A binder for this site on the DUF1491 family protein from Hyphomicrobiales has a mixed surface to cover. Exposed strands carry nonpolar side chains next to charged ones, with loops and helices around them, and any polar group that the binder buries needs a partner to replace the water it loses.

Target sequence: MKRLRADLWVSAFIRLHTQRGNMCVIRQRGDEIAGQIWIEVDHLDGSSSLYVPAMQLEPDSQERIFEARFDHATYQDVNARIQQEQAFDPDFWVISLETRDTDIGLNVSESSA

Starting design, a two-helix minibinder of 75 residues: MTPAEIIEDYQRREEAIYQRFLGKKRRIGARARRRGASEEETARLVERYMRIDSKRVMVLFNSFRAALAAHDARQ

Predicted complex (target, then binder):
């Protein structure tokens, strides 16, 4: 298998953050094998971020690369974007994380401003 | 309830919704096979009922967030 199943990746991510003492739960289940994985983060400072799959040259690679769709924005904006995608394609994962940690365990690509 | 208990309660209830969905999916597949459906037809029928009850999960998630927010406001 070239890429870890989505459900297994999600399970490992939740375990990581639970062991760190962070709140990390499934908000929406996606396809167990190939579902896209979206991460919403409450930074506990009044701001939120949203990480979505980044465009990858090899989309079947083992490594999942993310990009920040929102970076320290409002929860209203983050939630609205998630709800918009849910109406279009409900088969993706949404993981809800609350953490003050700056390293959330994601490989994040640099996006141009 | 403590934040840990609120989180554990949500996880348990979300898992329960998921397990009922998997049980239904399994029963649909078994019924199709008993009636002579091909493996391909069985997969199509199962995928038709693959979708978890999104409304129930959404209500549960919103209640969970409200419970955490209420706890934080009391601190």
């Amino acid at each position: 298998m070239k890429r870890l199943r989505a459900d297994l990746w999600v399970s490992a991510f939740i375990r990581l953050h639970t062991q760190r003492g962070n709140m990390c739960v499934i908000r929406q289940r996606g396809d167990e094998i190939a579902g896209q994985i979206w991460i919403e983060v409450d930074h506990l400072d009044g701001s939120s971020s949203l990480y979505v799959p980044a465009m990858q040259l090899e989309p079947d690679s083992q490594e999942r690369i993310f990009e920040a769709r929102f970076d320290h924005a409002t929860y209203q904006d983050v939630n609205a974007r998630i709800q918009q995608e849910q109406a279009f394609d409900p088969d993706f994962w949404v993981i809800s994380l609350e953490t003050r940690d700056t390293d959330i365990g994601l490989n994040v690509s640099e996006s141009s401003a | 309830m403590t934040p840990a208990e609120i989180i554990e309660d949500y996880q348990r209830r979300e898992e329960a919704i998921y397990q009922r969905f998997l049980g239904k999916k399994r029963r649909i597949g078994a019924r199709a096979r008993r009636r002579g459906a091909s493996e391909e037809e069985t997969a199509r029928l199962v995928e038709r009922y693959m979708r978890i009850d999104s409304k129930r999960v959404m209500v549960l998630f919103n209640s969970f967030r409200a419970a955490l927010a209420a706890h934080d406001a009391r601190q």

All structures and outcomes here were computed, and no binding was measured. A script chose the mutations, and each step was built on the current lead and compared with it. Residues belong to the binder unless marked as the target's.

## Step 1: E15R+L68F

E15, on helix 1, formed a salt bridge with target R29, while L68, on helix 2, grazed target E98. For binding, E15R+L68F was predicted to be strongly detrimental, and it was dropped. The variant could not be placed reliably on the target. Repulsion between R15 and target R29 is a plausible cause, although the two mutations were not separated.

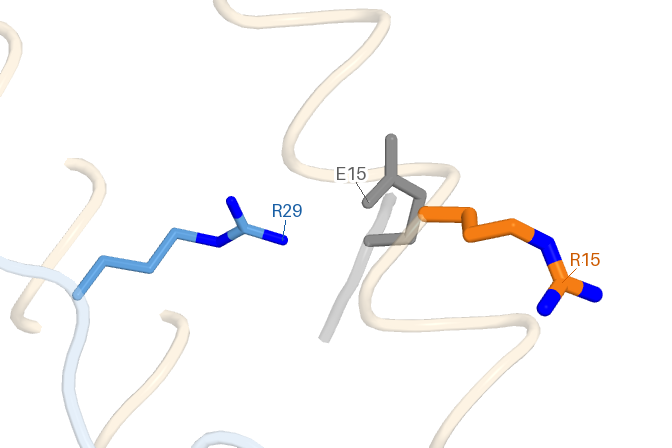
E15R laid onto the earlier pose near target R29, with the old side chain gray, the new one orange and the target blue. Only one of the repeated predictions is pictured each time, with dashes for its possible hydrogen bonds; the text goes by what most predictions agree on, which may be fewer bonds.

## Step 2: E47K+M50W

Neither E47 nor M50, both on helix 2, had a lasting contact with the target. The variant's affinity was estimated to be far higher than that of the starting design, and it became the current lead. K47 formed a salt bridge with target D89. W50 lay against target R29 and P90 and hydrogen-bonded to the latter's backbone. R51 gained hydrogen bonds to the backbone of target A87 and F88, while K25 lost its salt bridge with target E32. Together, a complementary charge and a broad ring with a hydrogen-bond donor probably anchored helix 2 to the target's loops.

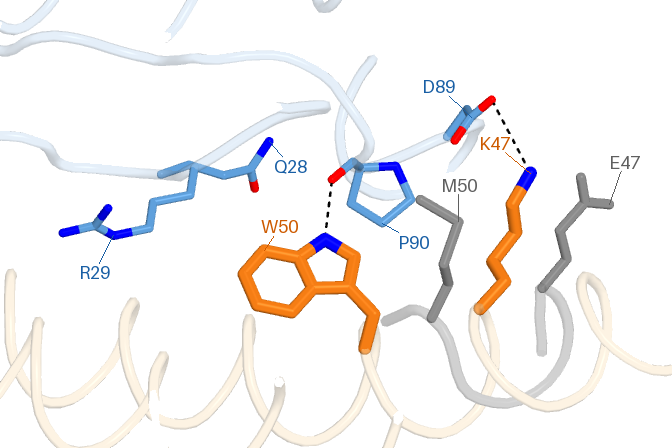
E47K+M50W with target Q28, R29, D89 and P90, the old binder laid onto the new pose.

## Step 3: E14I+S54H

E14, on helix 1, made a salt bridge with target R29, and S54, on helix 2, brushed target Q28 and P90. Per the model, binding after E14I+S54H moved sharply downward, so the lead stood. I14 made no stable contact, and H54 rested against target Q86 in a shifted pose. Y18, W50 and R51 lost their contacts with target E32, R29 and F88, respectively. Either the loss of a polar group at 14 or the added bulk at 54 could have unsettled the fit.

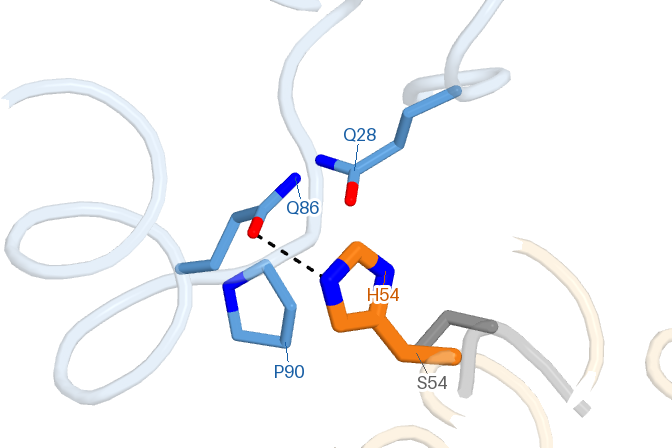
S54H with target Q28, Q86 and P90.

## Step 4: Y10M+M58L

Y10, on helix 1, covered target V25 and hydrogen-bonded to the backbone of target I26. M58, on helix 2, skimmed target Q83 and Q86. The pair was computed to be highly detrimental to binding and was not kept. No dependable pose emerged. Methionine has neither the ring nor the hydroxyl of tyrosine, which suggests a lost grip on the strand, though M58L may have contributed.

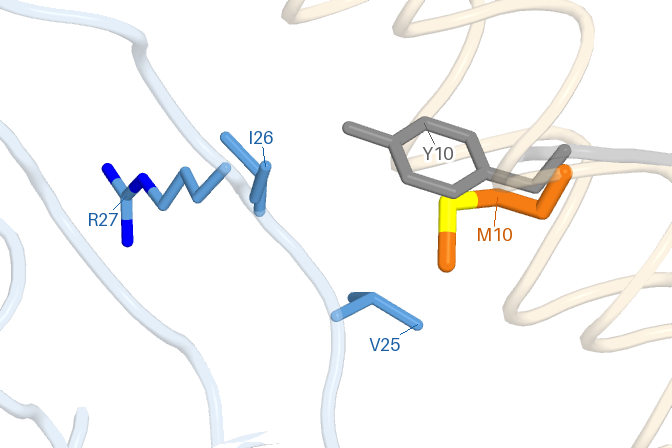
Y10M laid onto the earlier pose, with target V25, I26 and R27.

## Step 5: E14Q+K47S

E14 and K47 held salt bridges with target R29 and D89, respectively. Estimated affinity for E14Q+K47S was far lower than for the current lead, which was retained. Q14 hydrogen-bonded to target R29 and met target I26 through both packing and a backbone hydrogen bond, whereas S47 found no steady partner. Since glutamine stayed engaged, the cost may have come from K47S or from removing both charges at once.

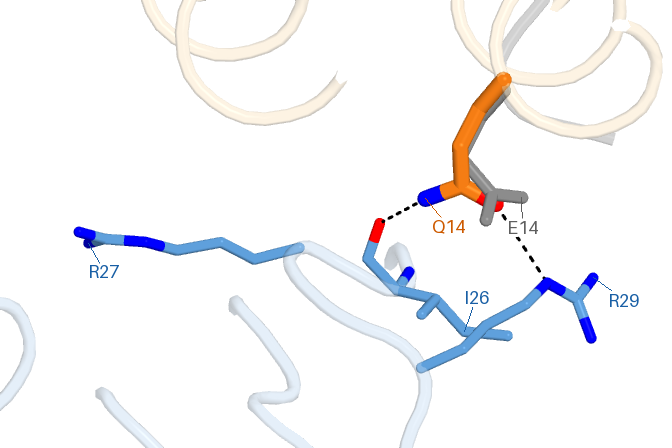
E14Q with target I26, R27 and R29.

## Step 6: P3R+D72A

P3, early in helix 1, and D72, late in helix 2, had no persistent target contacts. Modelled binding moved upward, and P3R+D72A joined the lead. R3 formed a salt bridge with target E98, while A72 stayed off the target. The new charge pair may have helped, as may removing an acid from this end of the binder. The contacts explain the gain only partly, because K47 lost target D89, W50 its packing against target P90, and R51 its hydrogen bond to target A87.

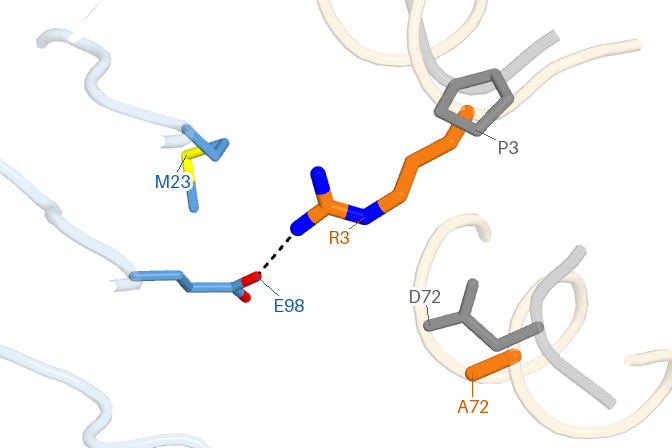
P3R+D72A with target M23 and E98.

## Step 7: V59A+F61Y

On helix 2, V59 had no regular partner on the target, and F61 sat against target R27 and S96. As far as predicted binding went, V59A+F61Y was neutral, and the lead was unchanged. A59 remained unengaged. Y61 kept the ring's packing and added hydrogen bonds to target E40 and S96, which perhaps only repaid the cost of taking the hydroxyl out of water.

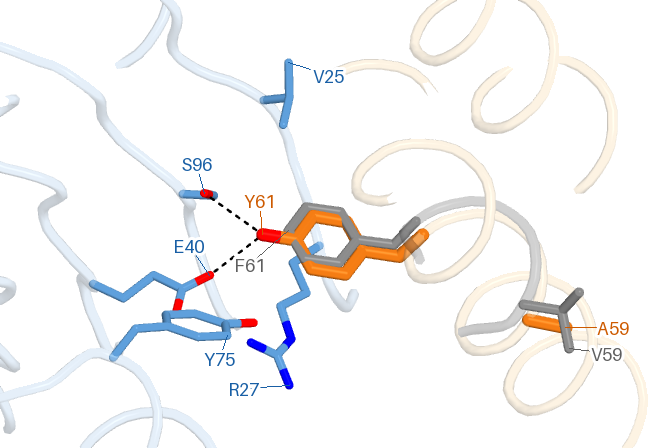
V59A+F61Y with target V25, R27, E40, Y75 and S96.

## Step 8: M58A+R65E

M58 lightly touched target Q86, and R65, further along helix 2, leaned on target Y75 and hydrogen-bonded to it. The variant's affinity was estimated to be lower than the current lead's, and it was set aside. A58 lost touch with the target, but E65 kept both kinds of contact with target Y75, and K47 regained target D89. These contacts do not readily explain the decline.

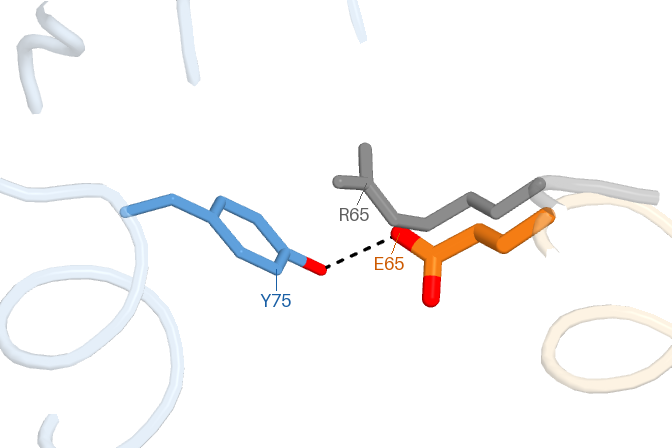
R65E with target Y75.

## Step 9: E14Q+M58T

In the current lead, E14 rested on target I26 and paired with target R29, while M58 just reached target Q86. Per the model, binding moved neither up nor down, and neither mutation was adopted. Q14 hydrogen-bonded to target R29 and the backbone of target I26, and T58 stayed marginal. The contacts lost in step 6 returned, although R65 lost its hydrogen bond to target Y75. A neutral polar residue thus seemed adequate at 14, which points toward K47S as the larger liability in step 5.

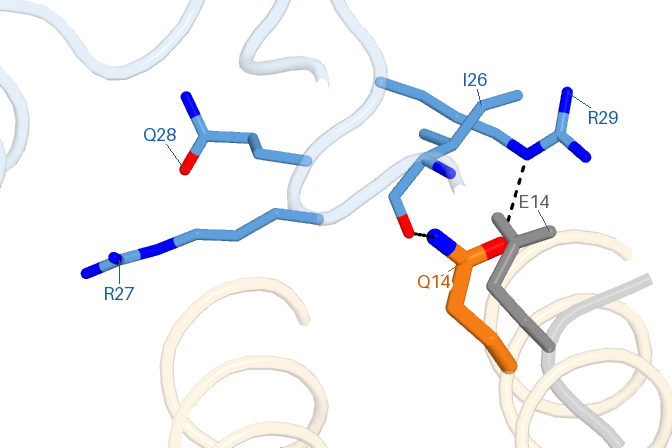
E14Q with target I26, R27, Q28 and R29.

## Step 10: I7L+E15F

On helix 1, I7 packed against target M23, and E15 made a salt bridge with target R29. I7L+E15F was predicted to be neutral for binding and was not carried forward. L7 still covered target M23, while F15 only grazed target R29. K47, W50 and R51 picked up contacts with target D89, P90 and F88, respectively. The salt bridge at 15 appeared dispensable, so its loss alone probably did not explain step 1.

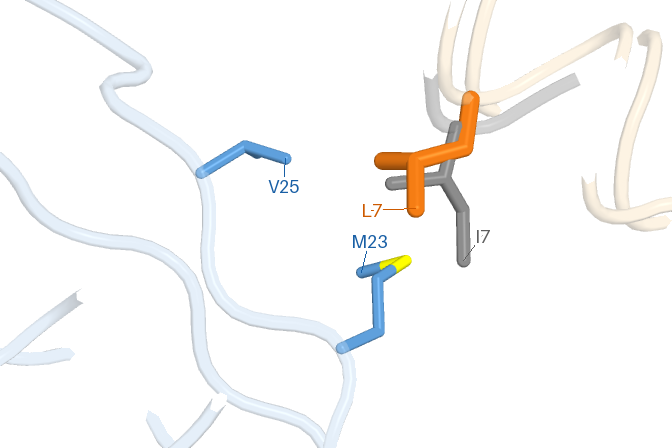
I7L with target M23 and V25.

## Step 11: I7L+Y10N

I7 lay on target M23, and a turn away Y10 engaged target V25 and the backbone of target I26. Affinity after I7L+Y10N was estimated to be far below that of the current lead, and the variant was discarded. The model found no convincing placement for it. With I7L tolerated in step 10, Y10N was the likelier cause, since asparagine is probably too short and polar to replace tyrosine on the strand.

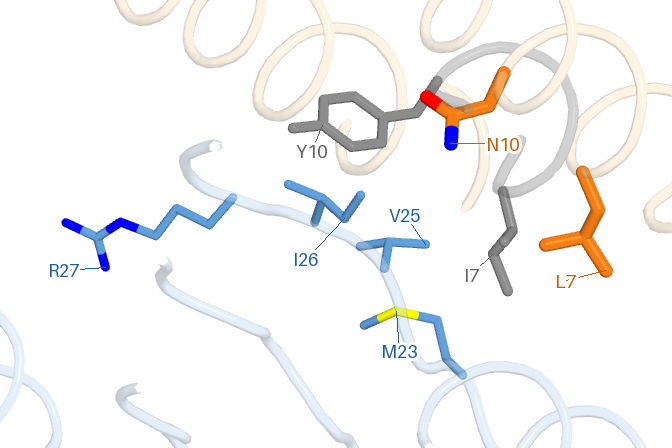
I7L+Y10N with target M23, V25, I26 and R27.

## Step 12: Y49Q+L68W

Y49, on helix 2, made no sustained target contact, and L68 was only in glancing contact with target E98. Computed binding moved upward, making this variant the current lead. W68 packed against target M23 and E98 and hydrogen-bonded to the latter, while Q49 stayed out of the interface. K47, W50 and R51 recovered the contacts lost in step 6, though R3 let go of target E98 and Q11 of target V25. A hydrogen-bond donor that reached target E98 is a plausible source of the gain, but Y49Q may have acted indirectly.

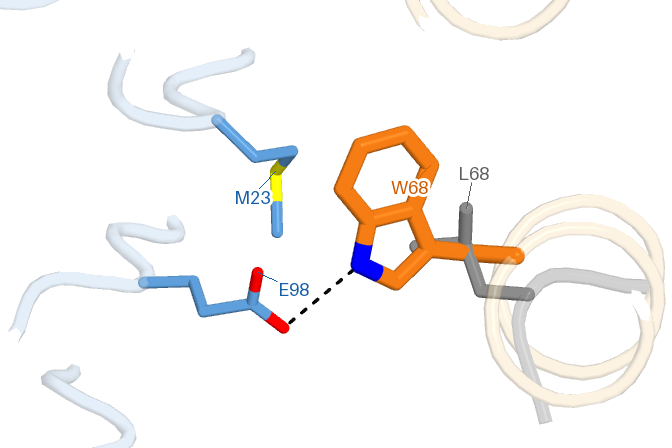
L68W with target M23 and E98.

## Step 13: M58Q+W68N

M58 brushed target Q86, while W68 spanned target M23 and E98. For predicted binding, M58Q+W68N was neutral, so the lead remained. N68 gave up the packing but kept the hydrogen bond to target E98. Q58 settled against target Q86, and R3 and Q11 regained target E98 and V25, respectively. Either the hydrogen bond mattered more than the ring at 68, or the other gains offset the ring's loss.

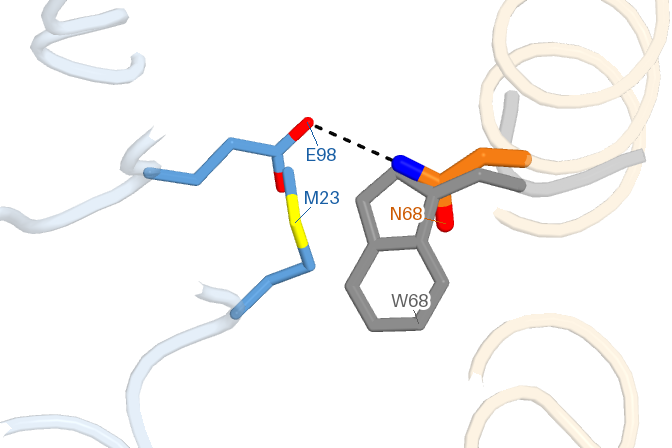
W68N with target M23 and E98.

## Step 14: Y10I+W50Q

Y10 held the target strand at V25 and I26, and W50 held the target loops at R29 and P90. The variant's estimated affinity was much lower than the current lead's, and it was rejected. I10 still covered target V25 but lacked the backbone hydrogen bond. Q50 traded the tryptophan's contacts for a hydrogen bond to the backbone of target G30, and K47 and R51 lost their polar contacts. New ones from R3 and Q11 apparently could not make up for weakening both regions.

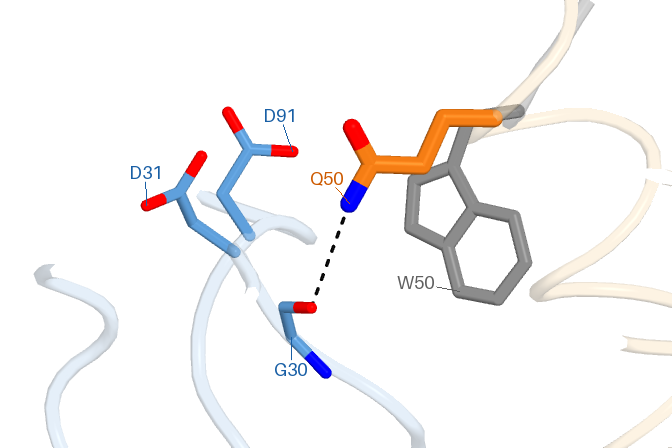
W50Q with target G30, D31 and D91, the old binder laid onto the new pose.

## Step 15: I7V+F61Y

I7 contacted target M23, and F61 lay over target R27 and S96. Modelled binding stayed about level after I7V+F61Y, and the lead was kept. The shorter V7 only skimmed target M23 and V25, Y61 again added hydrogen bonds to target E40 and S96, and R3 paired with target E98. As in step 7, the hydroxyl seemed to be accommodated without clear benefit.

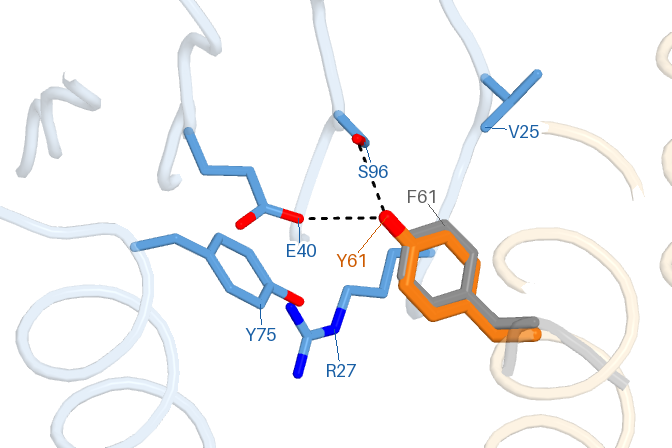
F61Y with target V25, R27, E40, Y75 and S96.

## Step 16: E15Q+Y18D

By now E15 made only slight contact with target R29, while Y18, a turn along helix 1, packed against that arginine. E15Q+Y18D was predicted to be severely detrimental to binding and was dropped. Q15 stayed peripheral, and D18 both touched target R29 and formed a salt bridge with it, so the contacts alone do not explain the loss. As position 15 had tolerated phenylalanine, the likelier cause was that a small acid could not replace the tyrosine ring.

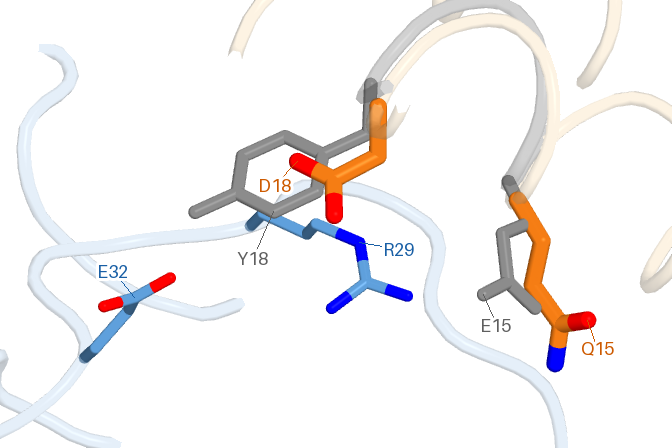
E15Q+Y18D with target R29 and E32.

## Step 17: Y18E+R65V

Y18 rested on target R29, and R65 met target Y75 through packing and a hydrogen bond. The variant's affinity was estimated to be far lower than that of the current lead, which stayed in place. Its pose was too uncertain for contacts to be read. Another poor result with an acid at 18 suggested a need for the ring there, although R65V may have shared the cost.

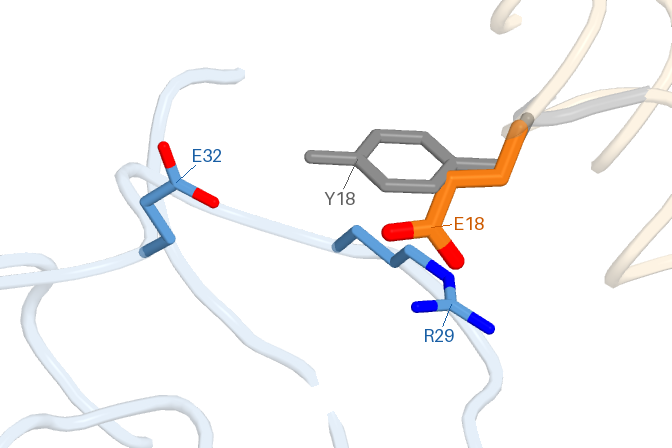
Y18E laid onto the earlier pose, with target R29 and E32.

## The best design and what the predictions favored

The best design was the lead from step 12, carrying P3R+E47K+Y49Q+M50W+L68W. It was predicted to bind far better than the starting design, with a confidently modelled interface.

Final sequence: MTRAEIIEDYQRREEAIYQRFLGKKRRIGARARRRGASEEETARLVKRQWRIDSKRVMVLFNSFRAAWAAHAARQ

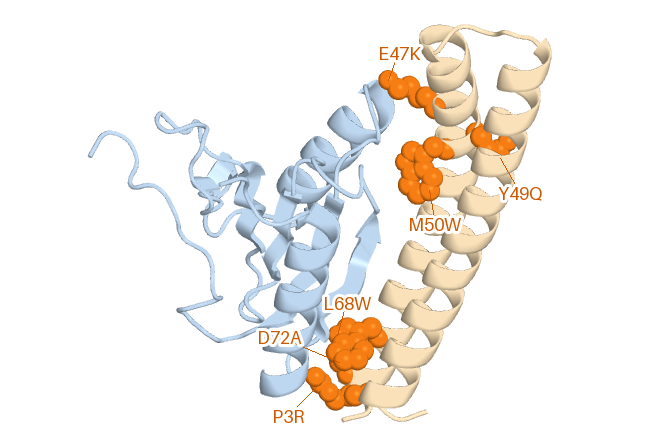
The whole final complex, with the target pale blue, the binder pale orange and the side chains that differ from the start as orange spheres.

Because mutations came in pairs, preferences at single positions remain inferences. On helix 1, the predictions favored tyrosine at 10 for target V25 and the backbone of target I26. Around target R29, they favored glutamate or glutamine at 14 and tyrosine at 18. Several aliphatic residues served at 7, near target M23, and arginine suited position 3, where it finally hydrogen-bonded to the backbone of target G21.

On helix 2, they favored lysine at 47 near target D89, tryptophan at 50 against target R29 and P90, and phenylalanine or tyrosine at 61. Arginine suited 65, beside target Y75, and a hydrogen-bond donor suited 68, facing target E98. R51, against target A87, F88 and P90, and F64, over target M23 and V25, completed the interface but were never varied.

The predictions argued against replacing Y10, giving up K47 or W50, or placing an acid at 18. Less certainly, they disfavored arginine at 15, isoleucine at 14 together with histidine at 54, and replacing R65.